The target is a bacterial acyl-CoA thioester hydrolase.

Target sequence: MHTLPIQLRFNDIDTMGHVNNAVIMEFFDLGKARFFHECGFDTDMEDFTVMVVHVEVDFRGQIHLYDNVSVETAVERVGNKSLHLFQRVVKADGTLCAECRTVMSGYSRSAGTSAAIPDAVRALLTA

Starting nanobody, numbered sequentially along the chain: QVKLQESGGGLVQPGGSLRLSCASSVPVSSLEEMGWYRQAPGKQRELVAGIDSGGGTLYADSVKGRFTISRDDAKNTVFLQMNSLTTEDTAVYYCNALLDTDEGPSEYWGQGTQVTVSS

Modelled complex:
Amino acid sequence: MHTLPIQLRFNDIDTMGHVNNAVIMEFFDLGKARFFHECGFDTDMEDFTVMVVHVEVDFRGQIHLYDNVSVETAVERVGNKSLHLFQRVVKADGTLCAECRTVMSGYSRSAGTSAAIPDAVRALLTA
Amino acid sequence: QVKLQESGGGLVQPGGSLRLSCASSVPVSSLEEMGWYRQAPGKQRELVAGIDSGGGTLYADSVKGRFTISRDDAKNTVFLQMNSLTTEDTAVYYCNALLDTDEGPSEYWGQGTQVTVSS
């Protein structure tokens, strides 16, 4: 399980005093991006990338400005053309704030269509 | 539109076995991925077992060696054989399928079947 500490910023907080749900979606995106970078998967490869095609999010608890939170990211399954991710936003005390299941599709820029995940990329995601 | 219908859930004693079935409204050979997920009360939904169109399988560590996923193309059905059940296996089990399209995968879910392991 990859873990990314999040530095909350004043502008993450809405007028109700809590981190906005849209900002929590940005935390999930940052968690994925950091995970891919750290496992060596270059999402800026010339022809192959992954694109989000489905997201499910449950918001379980509010986040306040001085909370200490992290994004956890795991690969659930790597199919032929699909990448299934599971993520959580958690406080330092273990409180679950949000959870997210994401399905991504492999994509070929030259073909303009979905594409199989290359074996080299698969190896990086499952190492 | 793919429709999935689970069956075979129920009440079983620890150490017992159950076989779940997932009937598909389309040929299972046309589905790129199929699998079983489960969700226990107060827990996250988790992948239990998967099978791809080429017959490749995967299993969660918690069920490896006890559960077997299989498919029968003639019956348009995927099965989950669950052996050596424990109370930790109590959950609603969901069949899942993924249809691969040029625009990306389309995902389909059954309504779920309850499995309860209790003495």

Nothing here is measured in a lab: structures and outcomes alike are computer predictions.

The first design makes the nanobody mutations E33→Y + D100→S, and the modelled interaction gets much weaker. In the starting design, E33 in CDR1 forms a salt bridge with the target's R77 and hydrogen bonds to its S82 and H84, while D100 in CDR3 pairs with the target's K81. The variant has no reliable pose. Removing two negative charges from positive partners is a plausible cause, though their shares cannot be separated.

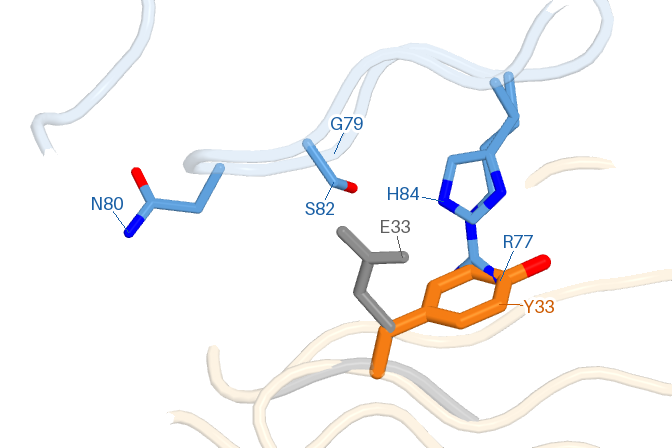
E33→Y laid onto the earlier pose near target R77, S82 and H84, with the old side chain gray, the new one orange and target residues blue. The close-ups each come from a single predicted structure, whose polar contacts are dashed; the description keeps to bonds found in a majority of the models.

D102→G, in CDR3, strengthens the modelled interaction. The aspartate only grazes the target's T113 and S114, whereas the glycine hydrogen bonds to S114, including a backbone-to-backbone link. The loop probably gains an anchor while giving up a side chain that did little. This becomes the best design so far.

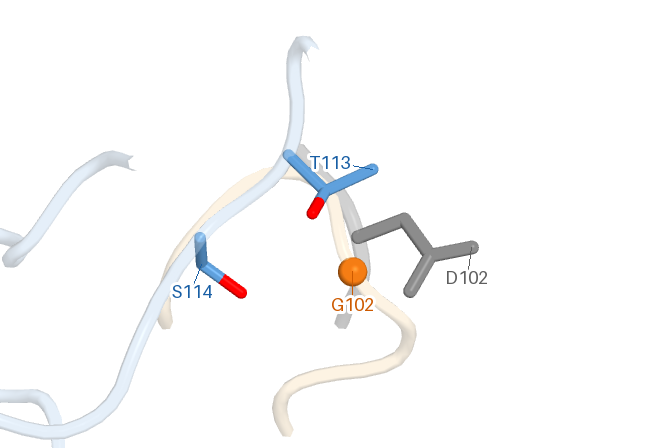
D102→G beside target T113 and S114.

With E33→D added to that design, the modelled interaction weakens sharply, and no dependable pose emerges. Aspartate keeps the charge but is one carbon shorter, so in this setting it may fall short of the target's R77, S82 and H84 without finding a substitute. Glutamate stays.

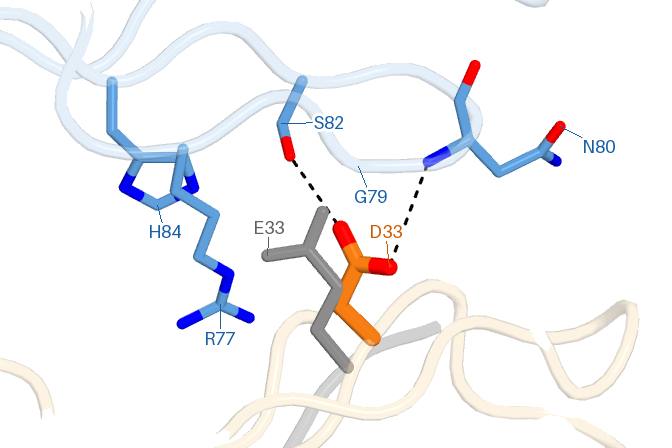
E33→D with target R77, G79, N80, S82 and H84.

G50→D, in CDR2, also makes the modelled interaction far weaker. The glycine lies at the edge of contact with the target's R77, so an acid might seem a natural partner, but the variant cannot be placed with confidence. There may be no room for a side chain here, and the glycine is kept.

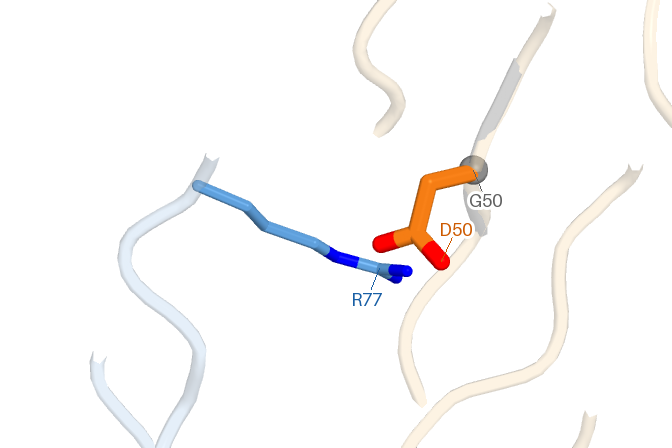
G50→D laid onto the earlier pose, next to target R77.

Next comes E33→V, which greatly weakens the modelled interaction and leaves the pose uncertain. Valine's branched, nonpolar side chain can make neither the salt bridge to the target's R77 nor the hydrogen bonds to S82 and H84. This suggests that the site wants a polar partner, and the mutation is dropped.

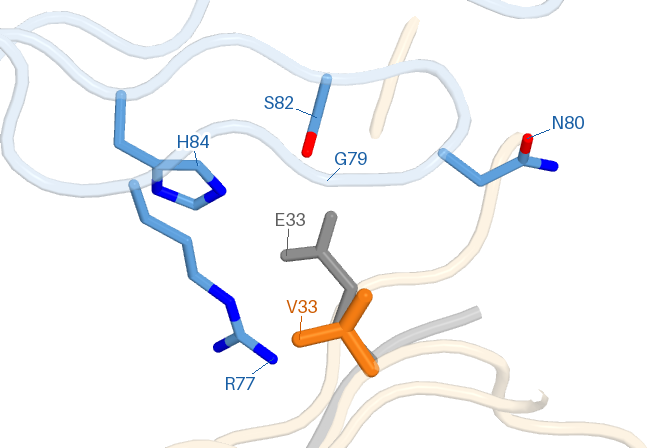
E33→V laid onto the earlier pose, among target R77, S82 and H84.

The CDR3 pair E103→T + P105→V gives a stronger modelled interaction. Position 103 stays peripheral, going from brushing the target's S114 to brushing several residues, including G112 and T113. P105 rests against the target's V53 and S105; valine keeps the S105 contact and adds a backbone hydrogen bond to it. Unlike proline, valine has a backbone NH to donate, which may help, although the gain belongs to the pair. Both mutations are carried forward.

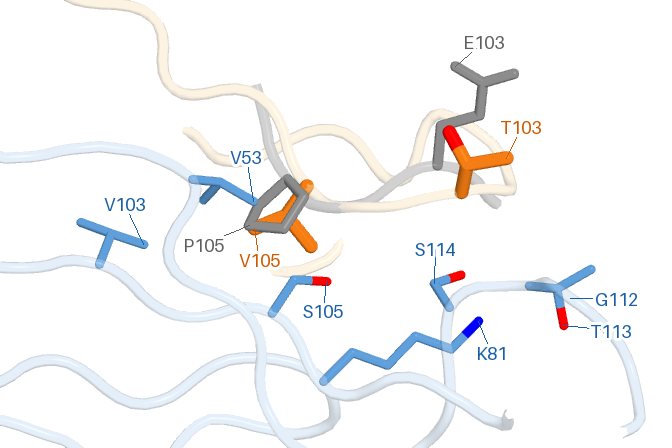
P105→V and E103→T near target V53, S105, T113 and S114.

E32→D + D100→E leaves the modelled interaction much weaker. In the best design so far, both positions touch the target's K81: E32 also hydrogen bonds to N80, and D100 makes a salt bridge to K81 and a hydrogen bond to S114. The variant lacks a trustworthy pose despite keeping both charges, so length probably matters at one or both positions. Neither change is kept.

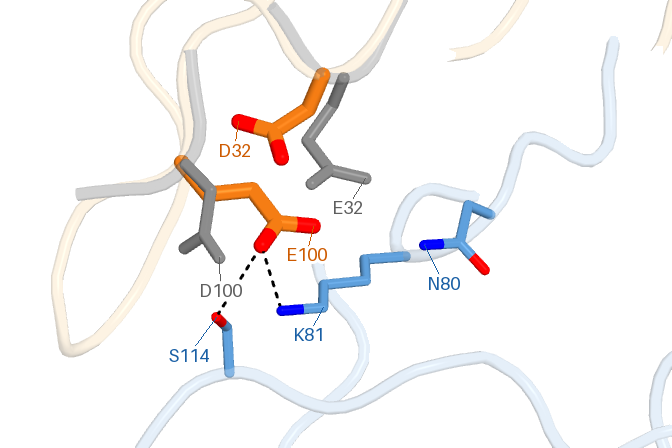
D100→E and E32→D around target N80, K81 and S114.

A large drop in the modelled interaction follows G104→P + E107→W, both in CDR3. Proline adds contact with the target's V53, and tryptophan lies against its H54, H84 and V103. However, E107's salt bridge to the target's R101 disappears, as do the contacts of nanobody Y37 with R101 and nanobody L98 with H84. The new packing apparently cannot repay these losses, even with E107 no longer near the like-charged target E56. The pair is discarded.

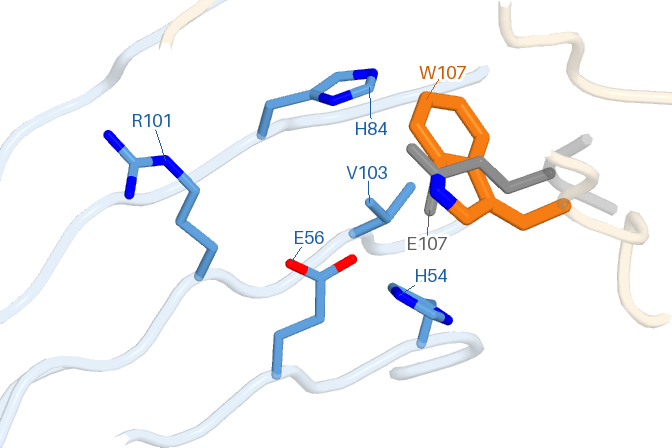
E107→W with target H54, E56, H84, R101 and V103.

With E33→D + L58→F, the modelled interaction gets stronger, making this the best design so far. D33 gives up the glutamate's partners, instead lying against the target's G79 and hydrogen bonding to the backbone of N80. In CDR2, F58 loses the leucine's contact with the target's R77 and finds no steady replacement. Meanwhile nanobody E32 gains a salt bridge to K81, and nanobody N96 a hydrogen bond to R77. E33→D was harmful earlier, so its effect seems to depend on context, either F58 or the altered CDR3.

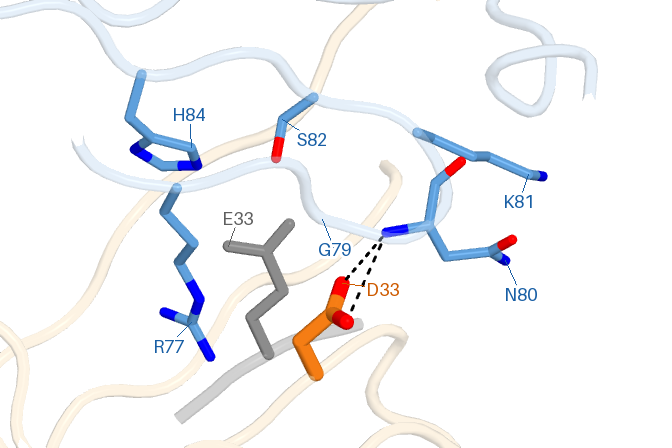
E33→D with target R77, G79, N80, K81, S82 and H84.

E107→L weakens the modelled interaction greatly. Leucine touches the target's H54 but cannot replace the salt bridge to R101. The contacts of CDR1 shift too, with E32 losing its salt bridge to the target's K81 and D33 leaving G79 and N80 for R77. This single mutation suggests that the acid at 107 helps hold the whole arrangement, and E107 is retained.

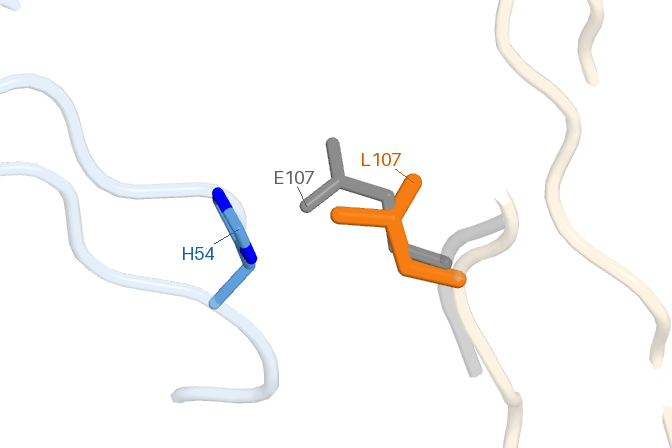
E107→L near target H54, with the old nanobody laid onto the new pose.

After M34→A in CDR1, the modelled interaction is far weaker. M34 hydrogen bonds to the target's R77 through its backbone, while A34 makes no lasting contact, and neighbouring E32 and D33 lose their bonds to the target's K81 and N80. Alanine has the same backbone, so any effect is probably indirect, perhaps through the support methionine gives the loop. Methionine stays.

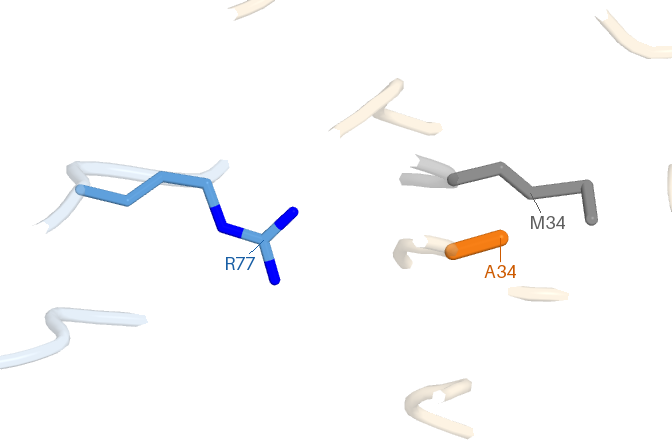
M34→A beside target R77.

Combining M34→A + F58→L leaves the modelled interaction about the same. This time A34 keeps the backbone bond to the target's R77, and L58 just skims the target's V78, although nanobody E32 loses its salt bridge to K81. Methionine is therefore not essential in every setting, but the contacts do not explain why leucine at 58 makes alanine tolerable. The best design so far is unchanged.

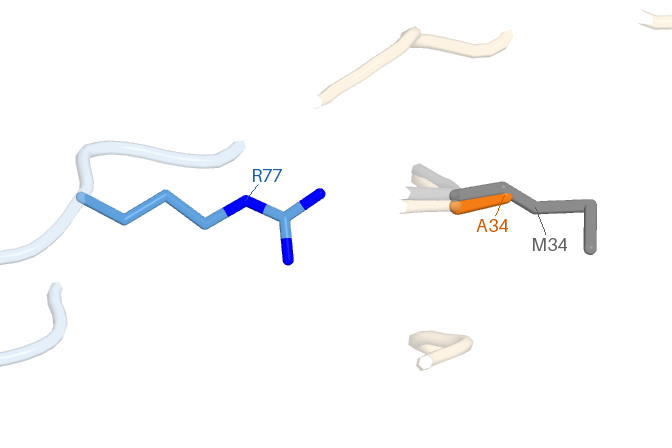
M34→A and target R77, in the design that also carries F58→L.

For D100→E + G102→Q, the modelled interaction becomes much weaker, with no credible pose. D100 ties CDR3 to the target's K81 and S114, and G102 bonds to S114 through its backbone. Larger side chains may disturb this tight arrangement. Both designs containing E100 fare badly, though neither tests it alone, and this pair is set aside.

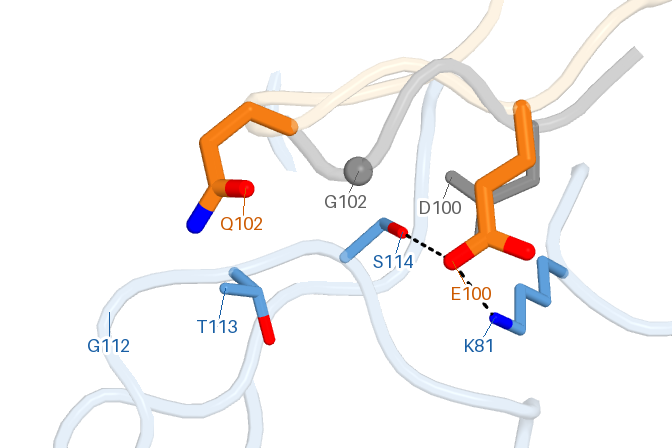
D100→E and G102→Q near target K81, G112, T113 and S114.

E32→P + G102→E likewise produces a much weaker modelled interaction. E102 preserves the backbone bonds to the target's S114 and adds contact with T113, so those bonds do not require glycine. P32, however, only grazes the target's N80, losing the hydrogen bond there and the salt bridge to K81. Nanobody D100 also loses its K81 salt bridge. Stripping that lysine of both partners is a likely cause, though neither mutation is isolated, and neither is kept.

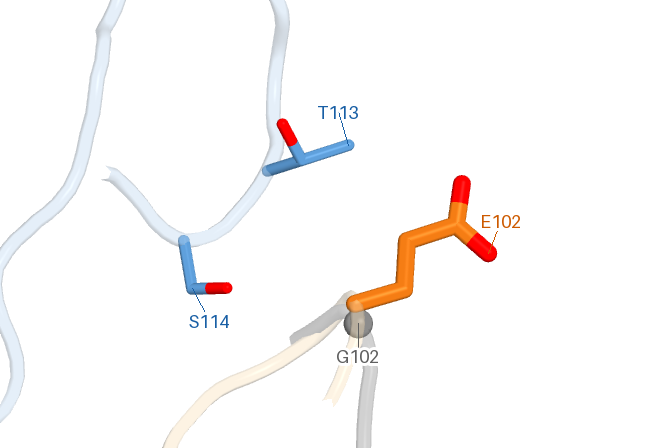
G102→E beside target T113 and S114.

The modelled interaction falls steeply with L98→F + T103→S in CDR3. Phenylalanine keeps the leucine's contact with the target's H84 and reaches its V103, while position 103 of the nanobody remains marginal. Elsewhere, nanobody Q44, N96 and V105 lose contacts with target F86, R77 and S82, respectively. The bulkier ring may nudge the nanobody out of position, but serine could contribute too. Both are dropped.

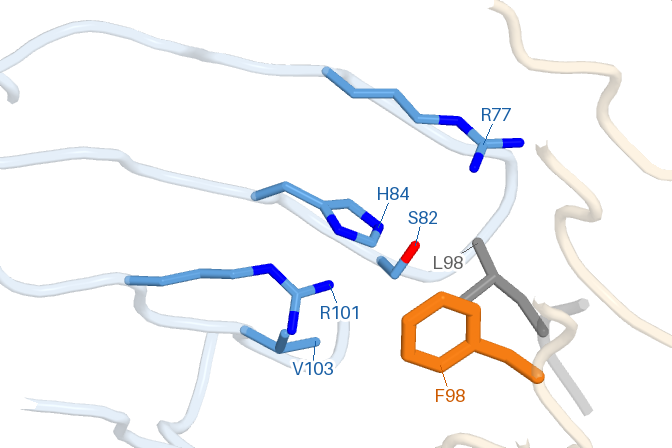
L98→F among target R77, S82, H84, R101 and V103.

F58→L alone makes no appreciable difference to the modelled interaction. Phenylalanine has no steady target contact, and leucine only brushes the target's R77, so F58 remains. Since the ring is dispensable, the earlier gain from E33→D + L58→F probably comes mostly from D33, in the setting provided by T103 and V105.

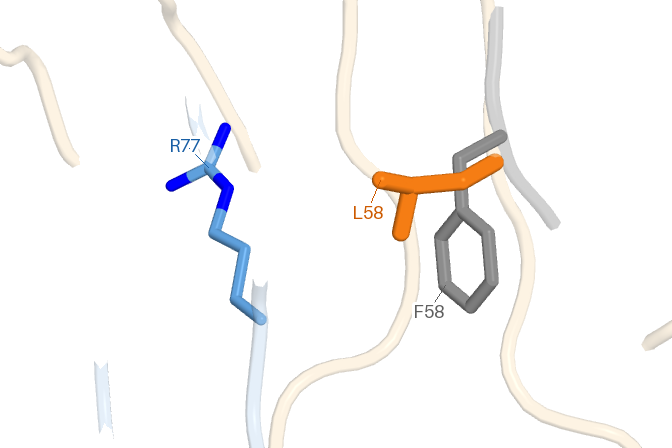
F58→L near target R77.

The best design overall carries E33→D + L58→F + D102→G + E103→T + P105→V. It has a confidently predicted interface and a far stronger modelled interaction than the starting nanobody.

Final sequence: QVKLQESGGGLVQPGGSLRLSCASSVPVSSLEDMGWYRQAPGKQRELVAGIDSGGGTFYADSVKGRFTISRDDAKNTVFLQMNSLTTEDTAVYYCNALLDTGTGVSEYWGQGTQVTVSS

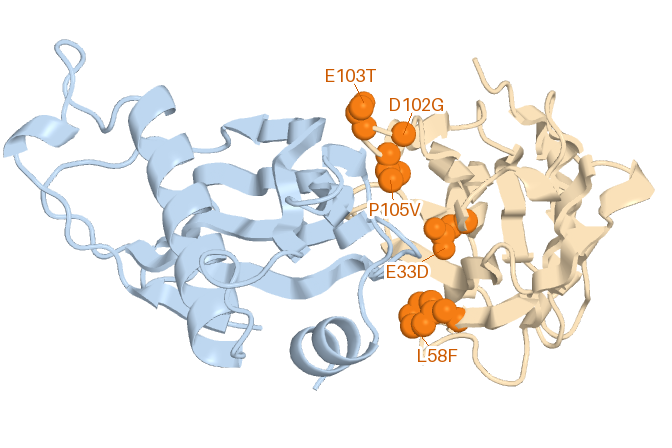
The final complex, with the target pale blue, the nanobody pale orange and side chains that differ from the start as orange spheres.

Against this target, the predictions favor well-placed acids facing its positive residues: nanobody E32 and D100 at target K81, and nanobody E107 at target R101. Position 33 also prefers an acid, glutamate with the original CDR3 and aspartate, bonded to the backbone of target N80, once T103 and V105 are present. Backbone hydrogen bonds matter as well, from nanobody M34 to target R77, G102 to S114 and V105 to S105. Nanobody L98 supplies modest hydrophobic packing on target H84, while framework residues Y37, Q44, R45, L47 and W109 extend the interface across target E56, E76, R77, F86, R88 and R101. Position 58 accepts leucine or phenylalanine as long as M34 is present.

The predictions argue against trading the acids for hydrophobic side chains, placing aspartate at position 50, or shrinking M34 alongside F58. More tentatively, since these changes come only in pairs, they discourage lengthening D100 or enlarging L98. Extra packing is not favored when it costs the salt bridges and hydrogen bonds already in place.